The target is a type II toxin-antitoxin system death-on-curing family toxin from Actinomycetota.

Target sequence: MTEYLTLKQLITIACRVTASAEPPVRDWGLLESALARPQANIFGADAYPTVHEKVAALMHSLARNHALIDGNKRLAFMAAYMMYSLNGYELDPPSVDDGEEFVLAVARGDHEVPEIAKVLATWAAPFG

Starting minibinder sequence: SLREVLRAIAAYISRAIARRGFNTSDDSEEMRFFDDFAGPIMIAAELNLLRLAEDETLSDAEKIDRAIRILEPLRRFEPELHREYVGRVEAMR

A model of the two together, with the target as the first chain:
């Protein structure tokens, strides 16, 4: 059974990655929309069937929808990391720079969900 | 109790995050705030331990094993804290 981030967890992440006591939210609807996306259903089937596609969908929305005033790229990476962790994976890009460059590319619109999922699958290492 | 130990470790991690003071400068390249993944690792550890402490589906043995895995990435940049936290969790076996 896939574990999903809660709004409370996402808010905590937003505060942590911006070093803010209050979450710097511009649009709460966009935060909630990003959280709902991994569970999207099309004709009784998951729109994003694998954990990698689910995390990719979350990351894509957060990186691009500008729900926060600041820190949207950091939120997107950290949310992906946290969602993998809930599901028994450590997100382990080959280097910090590779992880950063990839999130920047997602934020620019260079990658759609299927490609993001393929990259994330190569970086996600299952817990023992 | 194991619940109390896991919550206490999460609280210590929360304070360690605050003391470390991750770089949050006005620099538009803010993705570089995690120089060695310290930030993601510490935030994920805090939140996962709190969730684990409240889990009612896992046995204590399963929780201990999971907590040790949650804490392992901490070894690279906070090795003293890692040893202390793993030791506290192991003591609950």

All structures and outcomes here were predicted by computation, and none was measured in an experiment.

The first mutant, D35W/P40M, altered the binder's second helix, where D35 grazed target V96 and P40 lay against target F77, M78 and Y81. When we introduced the pair, what we saw was steady predicted binding. W35 reached target F77, V96, E100 and V103, while M40 kept F77 and M78 but lost Y81. Gains and losses may have cancelled, and the starting design remained the running best.

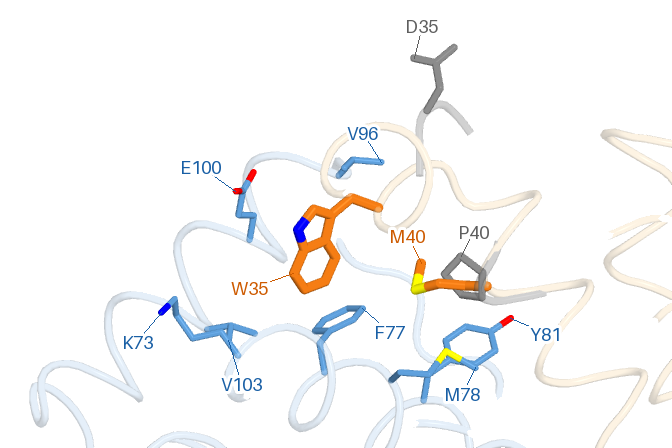
D35W/P40M near target F77, M78, Y81 and V96, with the old binder laid onto the new pose, old side chains gray, new ones orange and target residues blue. Dashes in these pictures mark polar contacts in a single prediction; a bond that most other predictions lack is treated as absent in the text.

F37M/E46P changed the same helix, where F37 contacted target F77, P93 and V96, and E46 formed a salt bridge with target R16. With these mutations, the target was predicted to be held far more weakly. No reliable pose emerged. Proline removes the charge and can distort a helix, but its effect could not be separated from the loss of the aromatic ring.

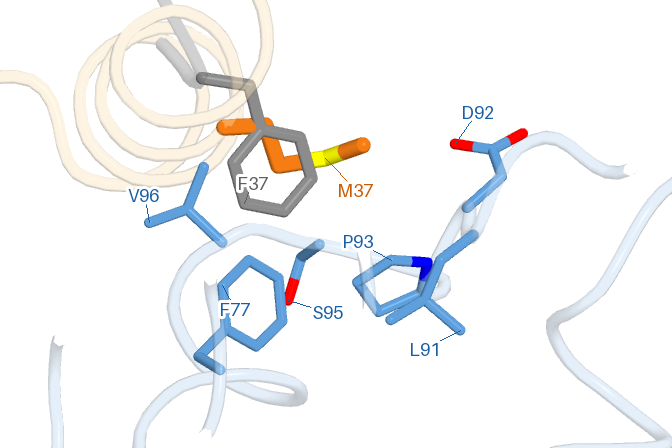
F37M laid onto the earlier design's pose, beside target F77, P93 and V96.

T24E/E46F replaced the binder's loop residue T24, which brushed target A19, along with the glutamate paired with target R16. Predicted affinity turned out far lower. The binder again could not be placed with confidence, and the loss of E46 from both this mutant and the previous one suggested that its salt bridge mattered.

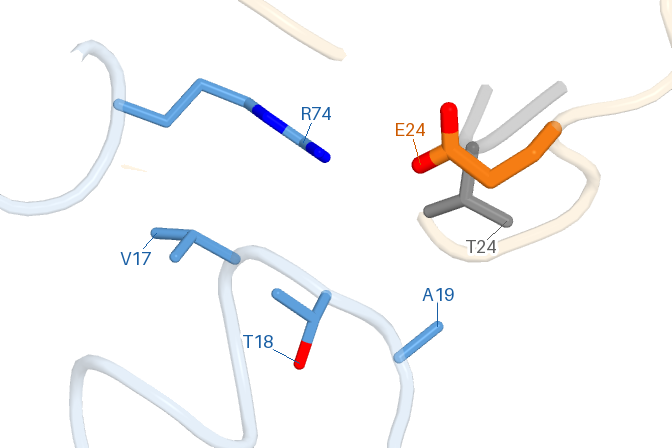
T24E laid onto the earlier design's pose, near target V17, A19 and R74.

In S14D/M31D, the first-helix serine had only skimmed target R16, while the second-helix methionine had rested on target K73, R74 and E100. When we introduced both aspartates, modelled binding held steady. D14 formed a salt bridge with target R16, whereas D31 kept only a faint contact with target E100. One change may have offset the other, and neither was carried forward.

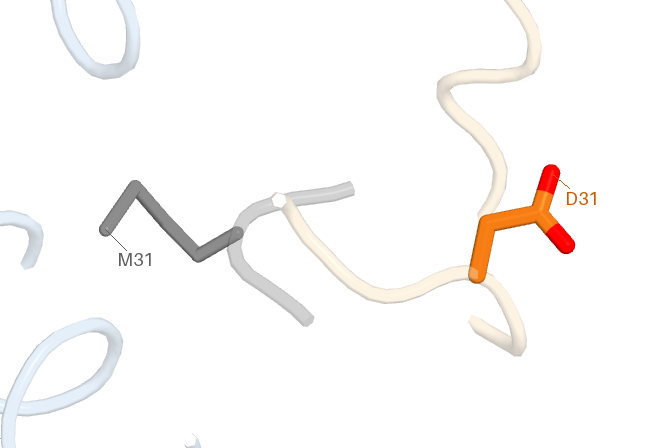
M31D, with the old binder laid onto the new pose and no target residue close enough to draw.

D36V replaced a second-helix aspartate that had no stable contact with the target. With valine there, the target was predicted to be held far more tightly, and this mutant became the running best. V36 settled against target V96, and the pose shifted, bringing binder F22 onto target R16 and V17 and binder R32 onto target V96, although a few earlier contacts were lost. A small hydrophobic side chain probably suited V96 better than a carboxylate did, especially with the target's acidic E100 nearby.

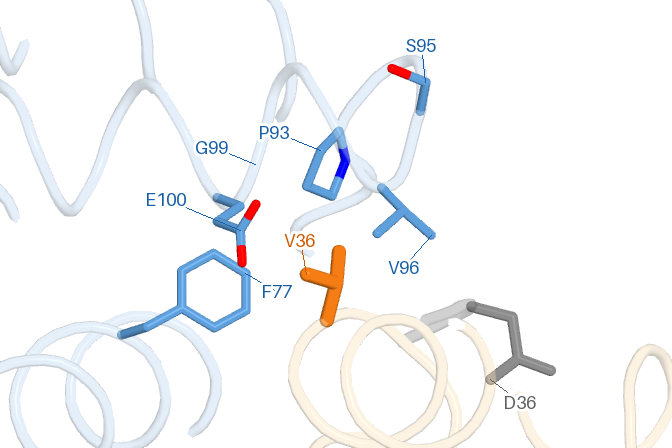
D36V near target F77, P93, V96 and E100, with the old binder laid onto the new pose.

I43F, made on the D36V background, enlarged a second-helix residue that touched target R16 and M78. Computed affinity turned out far lower. The ring kept both partners and added target T12, I13 and M82, while binder L47 lost its contact with I13. The phenylalanine may have crowded a patch that leucine already filled, so touching more residues did not mean a better fit.

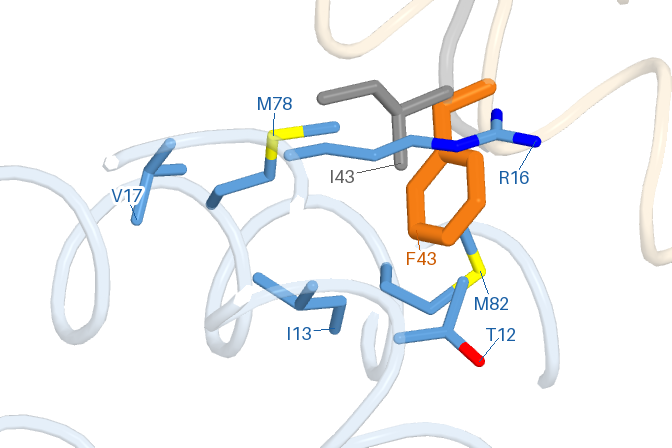
I43F among target T12, I13, R16, M78 and M82.

D35T/F37M came next. In the running best, binder D35 formed a salt bridge with target R74, and binder F37 lay across target P93, S95 and V96. On introducing the pair, we saw much looser predicted binding. T35 made no lasting contact, and M37 retained only P93. Methionine probably covered this surface less well than a flat ring, though the two mutations were not separated.

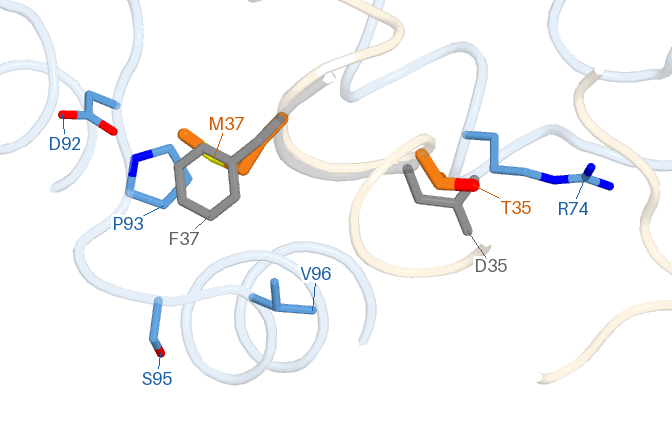
D35T/F37M beside target R74, P93, S95 and V96.

F37N/L47Y changed that same phenylalanine and a second-helix leucine nestled against target T12, I13 and M82. With both in place, the target was expected to be held far more weakly. There was no trustworthy pose to inspect. A small polar residue at 37 and a bulky one at 47 could each have spoiled hydrophobic packing.

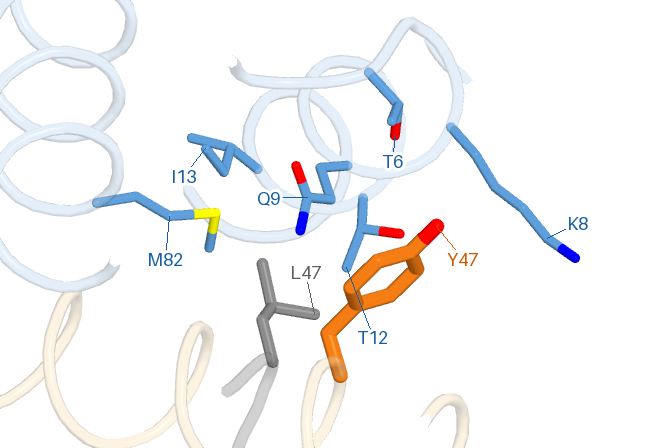
L47Y near target Q9, T12, I13 and M82.

N23E/P40F altered a binder loop residue whose backbone hydrogen-bonded to target R74, and the proline lying on target F77, M78 and Y81. Predicted affinity came out far lower. The pose moved, E23 lost steady contact, and F40 gained target V17 and R74 while leaving Y81. Binder R32 also lost its salt bridge to target D97. Since methionine had been tolerated at 40 in another pair, the rigid ring or the loop mutation seemed a likelier cause than the loss of proline itself.

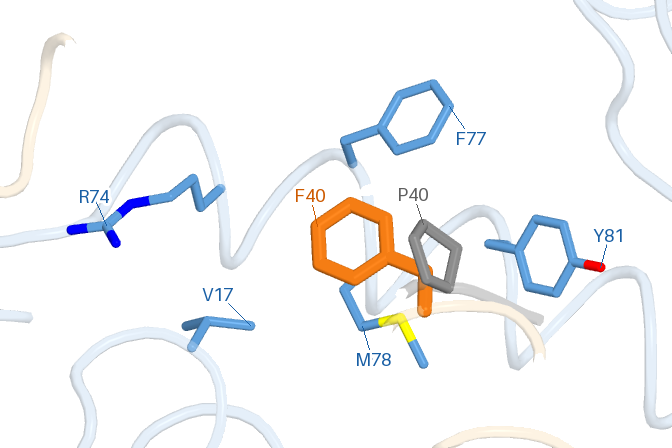
P40F among target V17, R74, F77, M78 and Y81.

E46Q exchanged the glutamate paired with target R16 for a neutral residue of nearly the same shape. When we introduced it alone, what we saw was much looser modelled binding. Q46 had no stable partner, and neighbouring contacts lapsed, including binder I17 with target R16 and binder L47 with target I13. This was the cleanest evidence that position 46 needed its negative charge.

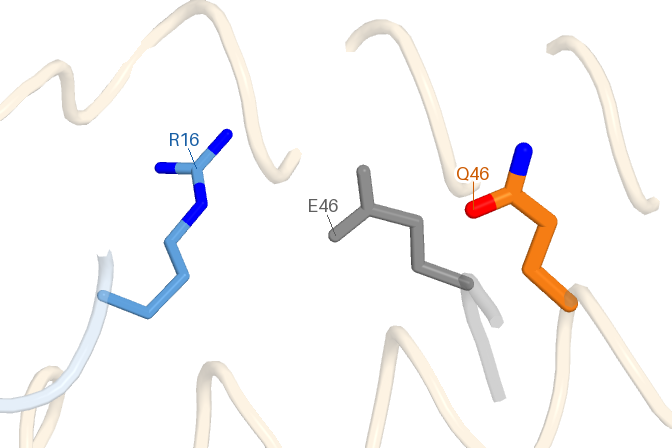
E46Q beside target R16.

F33W/A44G changed two second-helix residues, which touched target V96 and Y81 respectively. With this pair, the target was predicted to be held far more weakly. W33 still met V96, but G44 lost Y81 and only grazed target M82. Glycine may have removed useful packing and loosened the helix, although the tryptophan could also have contributed.

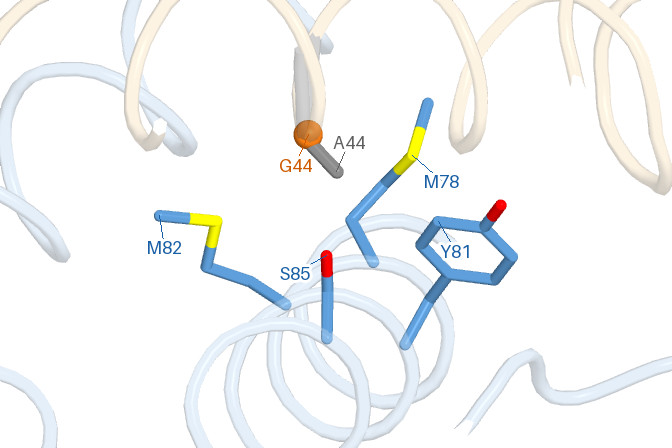
A44G near target M78, Y81, M82 and S85.

S14A/F33I replaced a serine that now hydrogen-bonded to target R16, and the phenylalanine against target V96. Computed affinity turned out higher, and both mutations joined D36V in the running best. A14 scarcely reached R16, while I33 kept the V96 contact. These contacts did not explain the gain, though alanine's preference for helices may have helped.

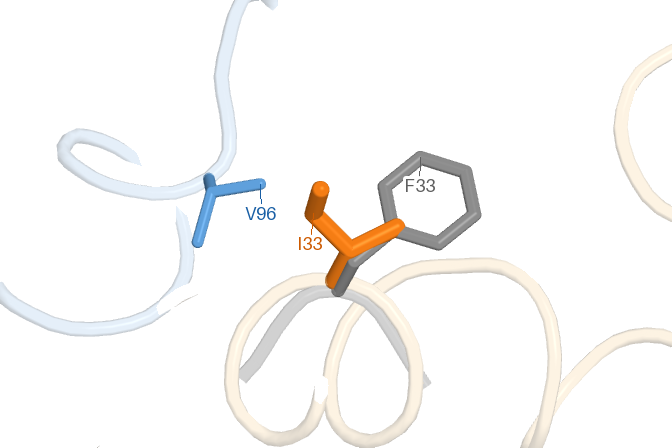
F33I beside target V96.

In I17M/R51F, the first-helix isoleucine had leaned on target R16, and the second-helix arginine had paired with target E3 while touching L86. Introducing both gave much looser predicted binding. M17 stayed on R16, but F51 traded both partners for target Q9. The lost salt bridge was a plausible cause, though it was not tested alone.

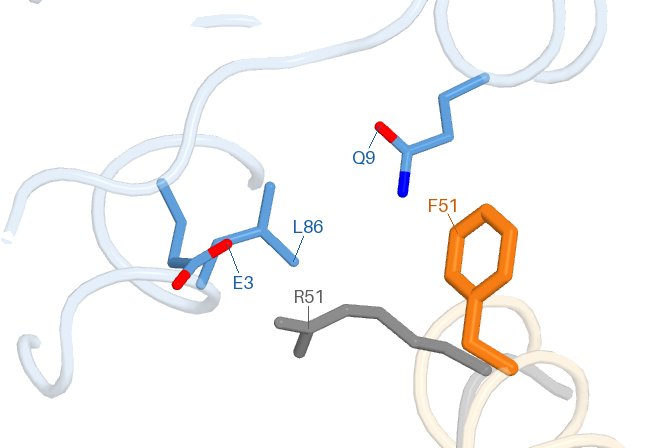
R51F near target E3, Q9 and L86.

L47Y/P73R changed the leucine on target T12, I13 and M82, and a third-helix proline against target E90. With these mutations, the modelled hold on the target was far weaker. R73 gained a salt bridge to E90 and a hydrogen bond to target S85, but Y47 kept only M82, and binder R51 lost its bridge to target E3. Both mutants containing L47Y fared badly, suggesting that tyrosine fitted this patch poorly.

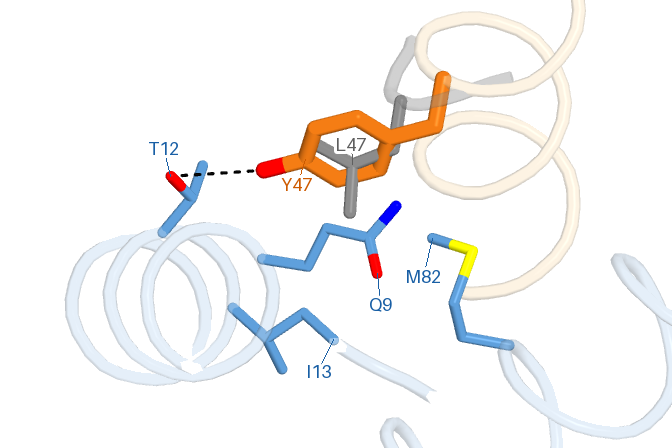
L47Y beside target Q9, T12, I13 and M82.

N23E/V36Q replaced the asparagine whose backbone bonded to target R74, and the valine then touching target P93 and V96. Predicted affinity proved far lower. E23 again had no steady partner, Q36 met target F77, V96 and G99, and binder F37 slipped off target P93. A preference for a compact nonpolar residue at 36 would fit, but N23E had also appeared in an earlier unfavorable pair.

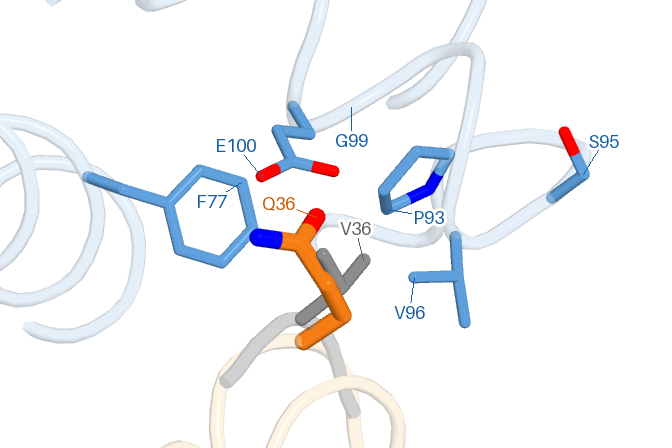
V36Q among target F77, P93, V96 and G99.

D35I/I41R changed the aspartate paired with target R74 and a second-helix isoleucine resting on target Y81. When we introduced them, what we saw was tighter predicted binding, and this mutant became the running best. I35 only brushed target R74 and F77, while R41 kept Y81 and formed salt bridges with target E90 and D92. Arginine plausibly suited this site by laying its chain on the ring and its charge near the acids, although neither mutation was tested alone. The bridge from position 35 was dispensable here.

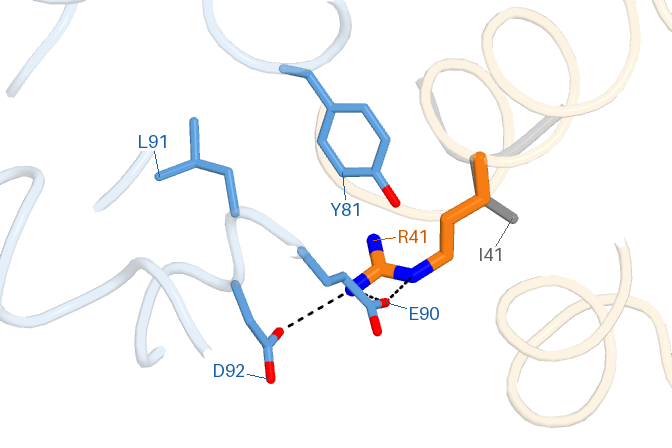
I41R beside target Y81, E90 and D92.

F37Y/R41F added a hydroxyl to the ring on target P93, S95 and V96, and replaced the arginine contacting target Y81, E90 and D92. With both in place, the target was predicted to be held far more weakly. The binder shifted, Y37 lost stable contact, and F41 only skimmed Y81 and E90. Binder F22 and T24 lost contacts too. The missing salt bridges, a poorly accommodated hydroxyl or both may have been responsible.

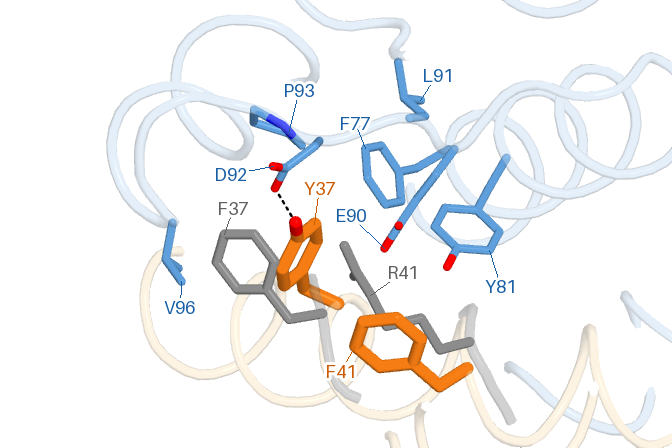
F37Y/R41F near target Y81, E90, D92, P93 and V96.

R41Y/E46R altered the arginine paired with target E90 and D92, and the glutamate paired with target R16. Computed affinity turned out far lower, and no dependable pose was found. The mutations probably removed both sets of salt bridges while setting a positive charge opposite R16.

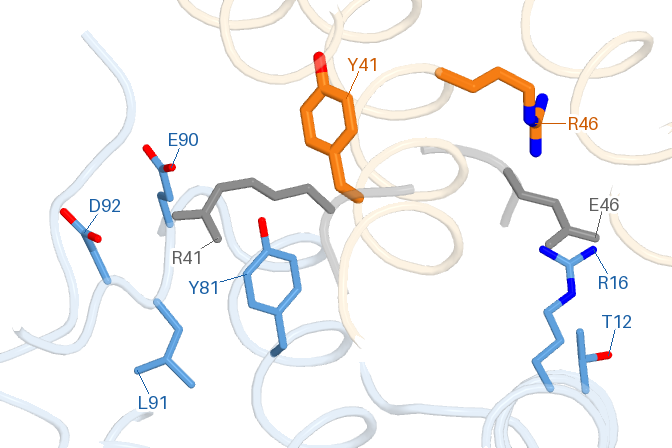
R41Y/E46R near target R16, Y81, E90 and D92.

The best design overall was S14A/F33I/D35I/D36V/I41R, with a confidently modelled interface and far tighter predicted binding than the start.

Final sequence: SLREVLRAIAAYIARAIARRGFNTSDDSEEMRIFIVFAGPRMIAAELNLLRLAEDETLSDAEKIDRAIRILEPLRRFEPELHREYVGRVEAMR

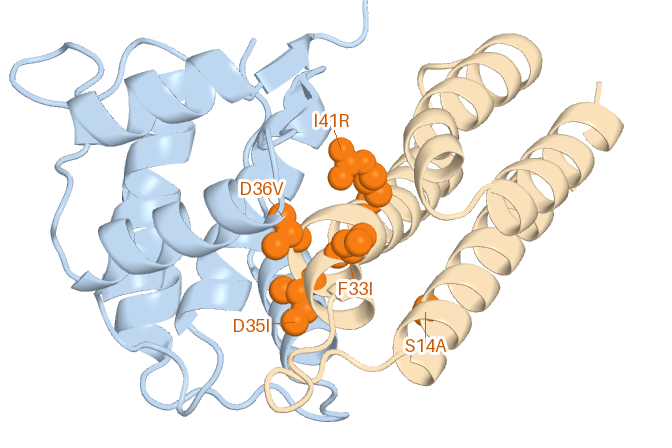
The whole final complex, with the target pale blue, the binder pale orange and side chains that differ from the start as orange spheres.

The predictions favored a binder whose second helix carried closely fitted nonpolar residues. A small hydrophobic side chain at 36 and phenylalanine at 37 covered the surface around target V96. Binder P40 and A44 sat against target Y81, while the aliphatic I43 and L47 met target M78 and M82 respectively.

Around this patch, the predictions favored complementary charges, most clearly glutamate at binder position 46 opposite target R16. Mutants with paired changes supported arginine at 41 for target E90 and D92, and at 51 for target E3. Binder R32 also paired with target D97 and E100, but was never varied.

The clearest things to avoid were aspartate at 36, phenylalanine at 43 and loss of the negative charge at 46. With less certainty, because each came with a second mutation, the predictions also disfavored replacing F37 or introducing glutamate at 23, glycine at 44, or aromatic rings at 40, 41, 47 and 51.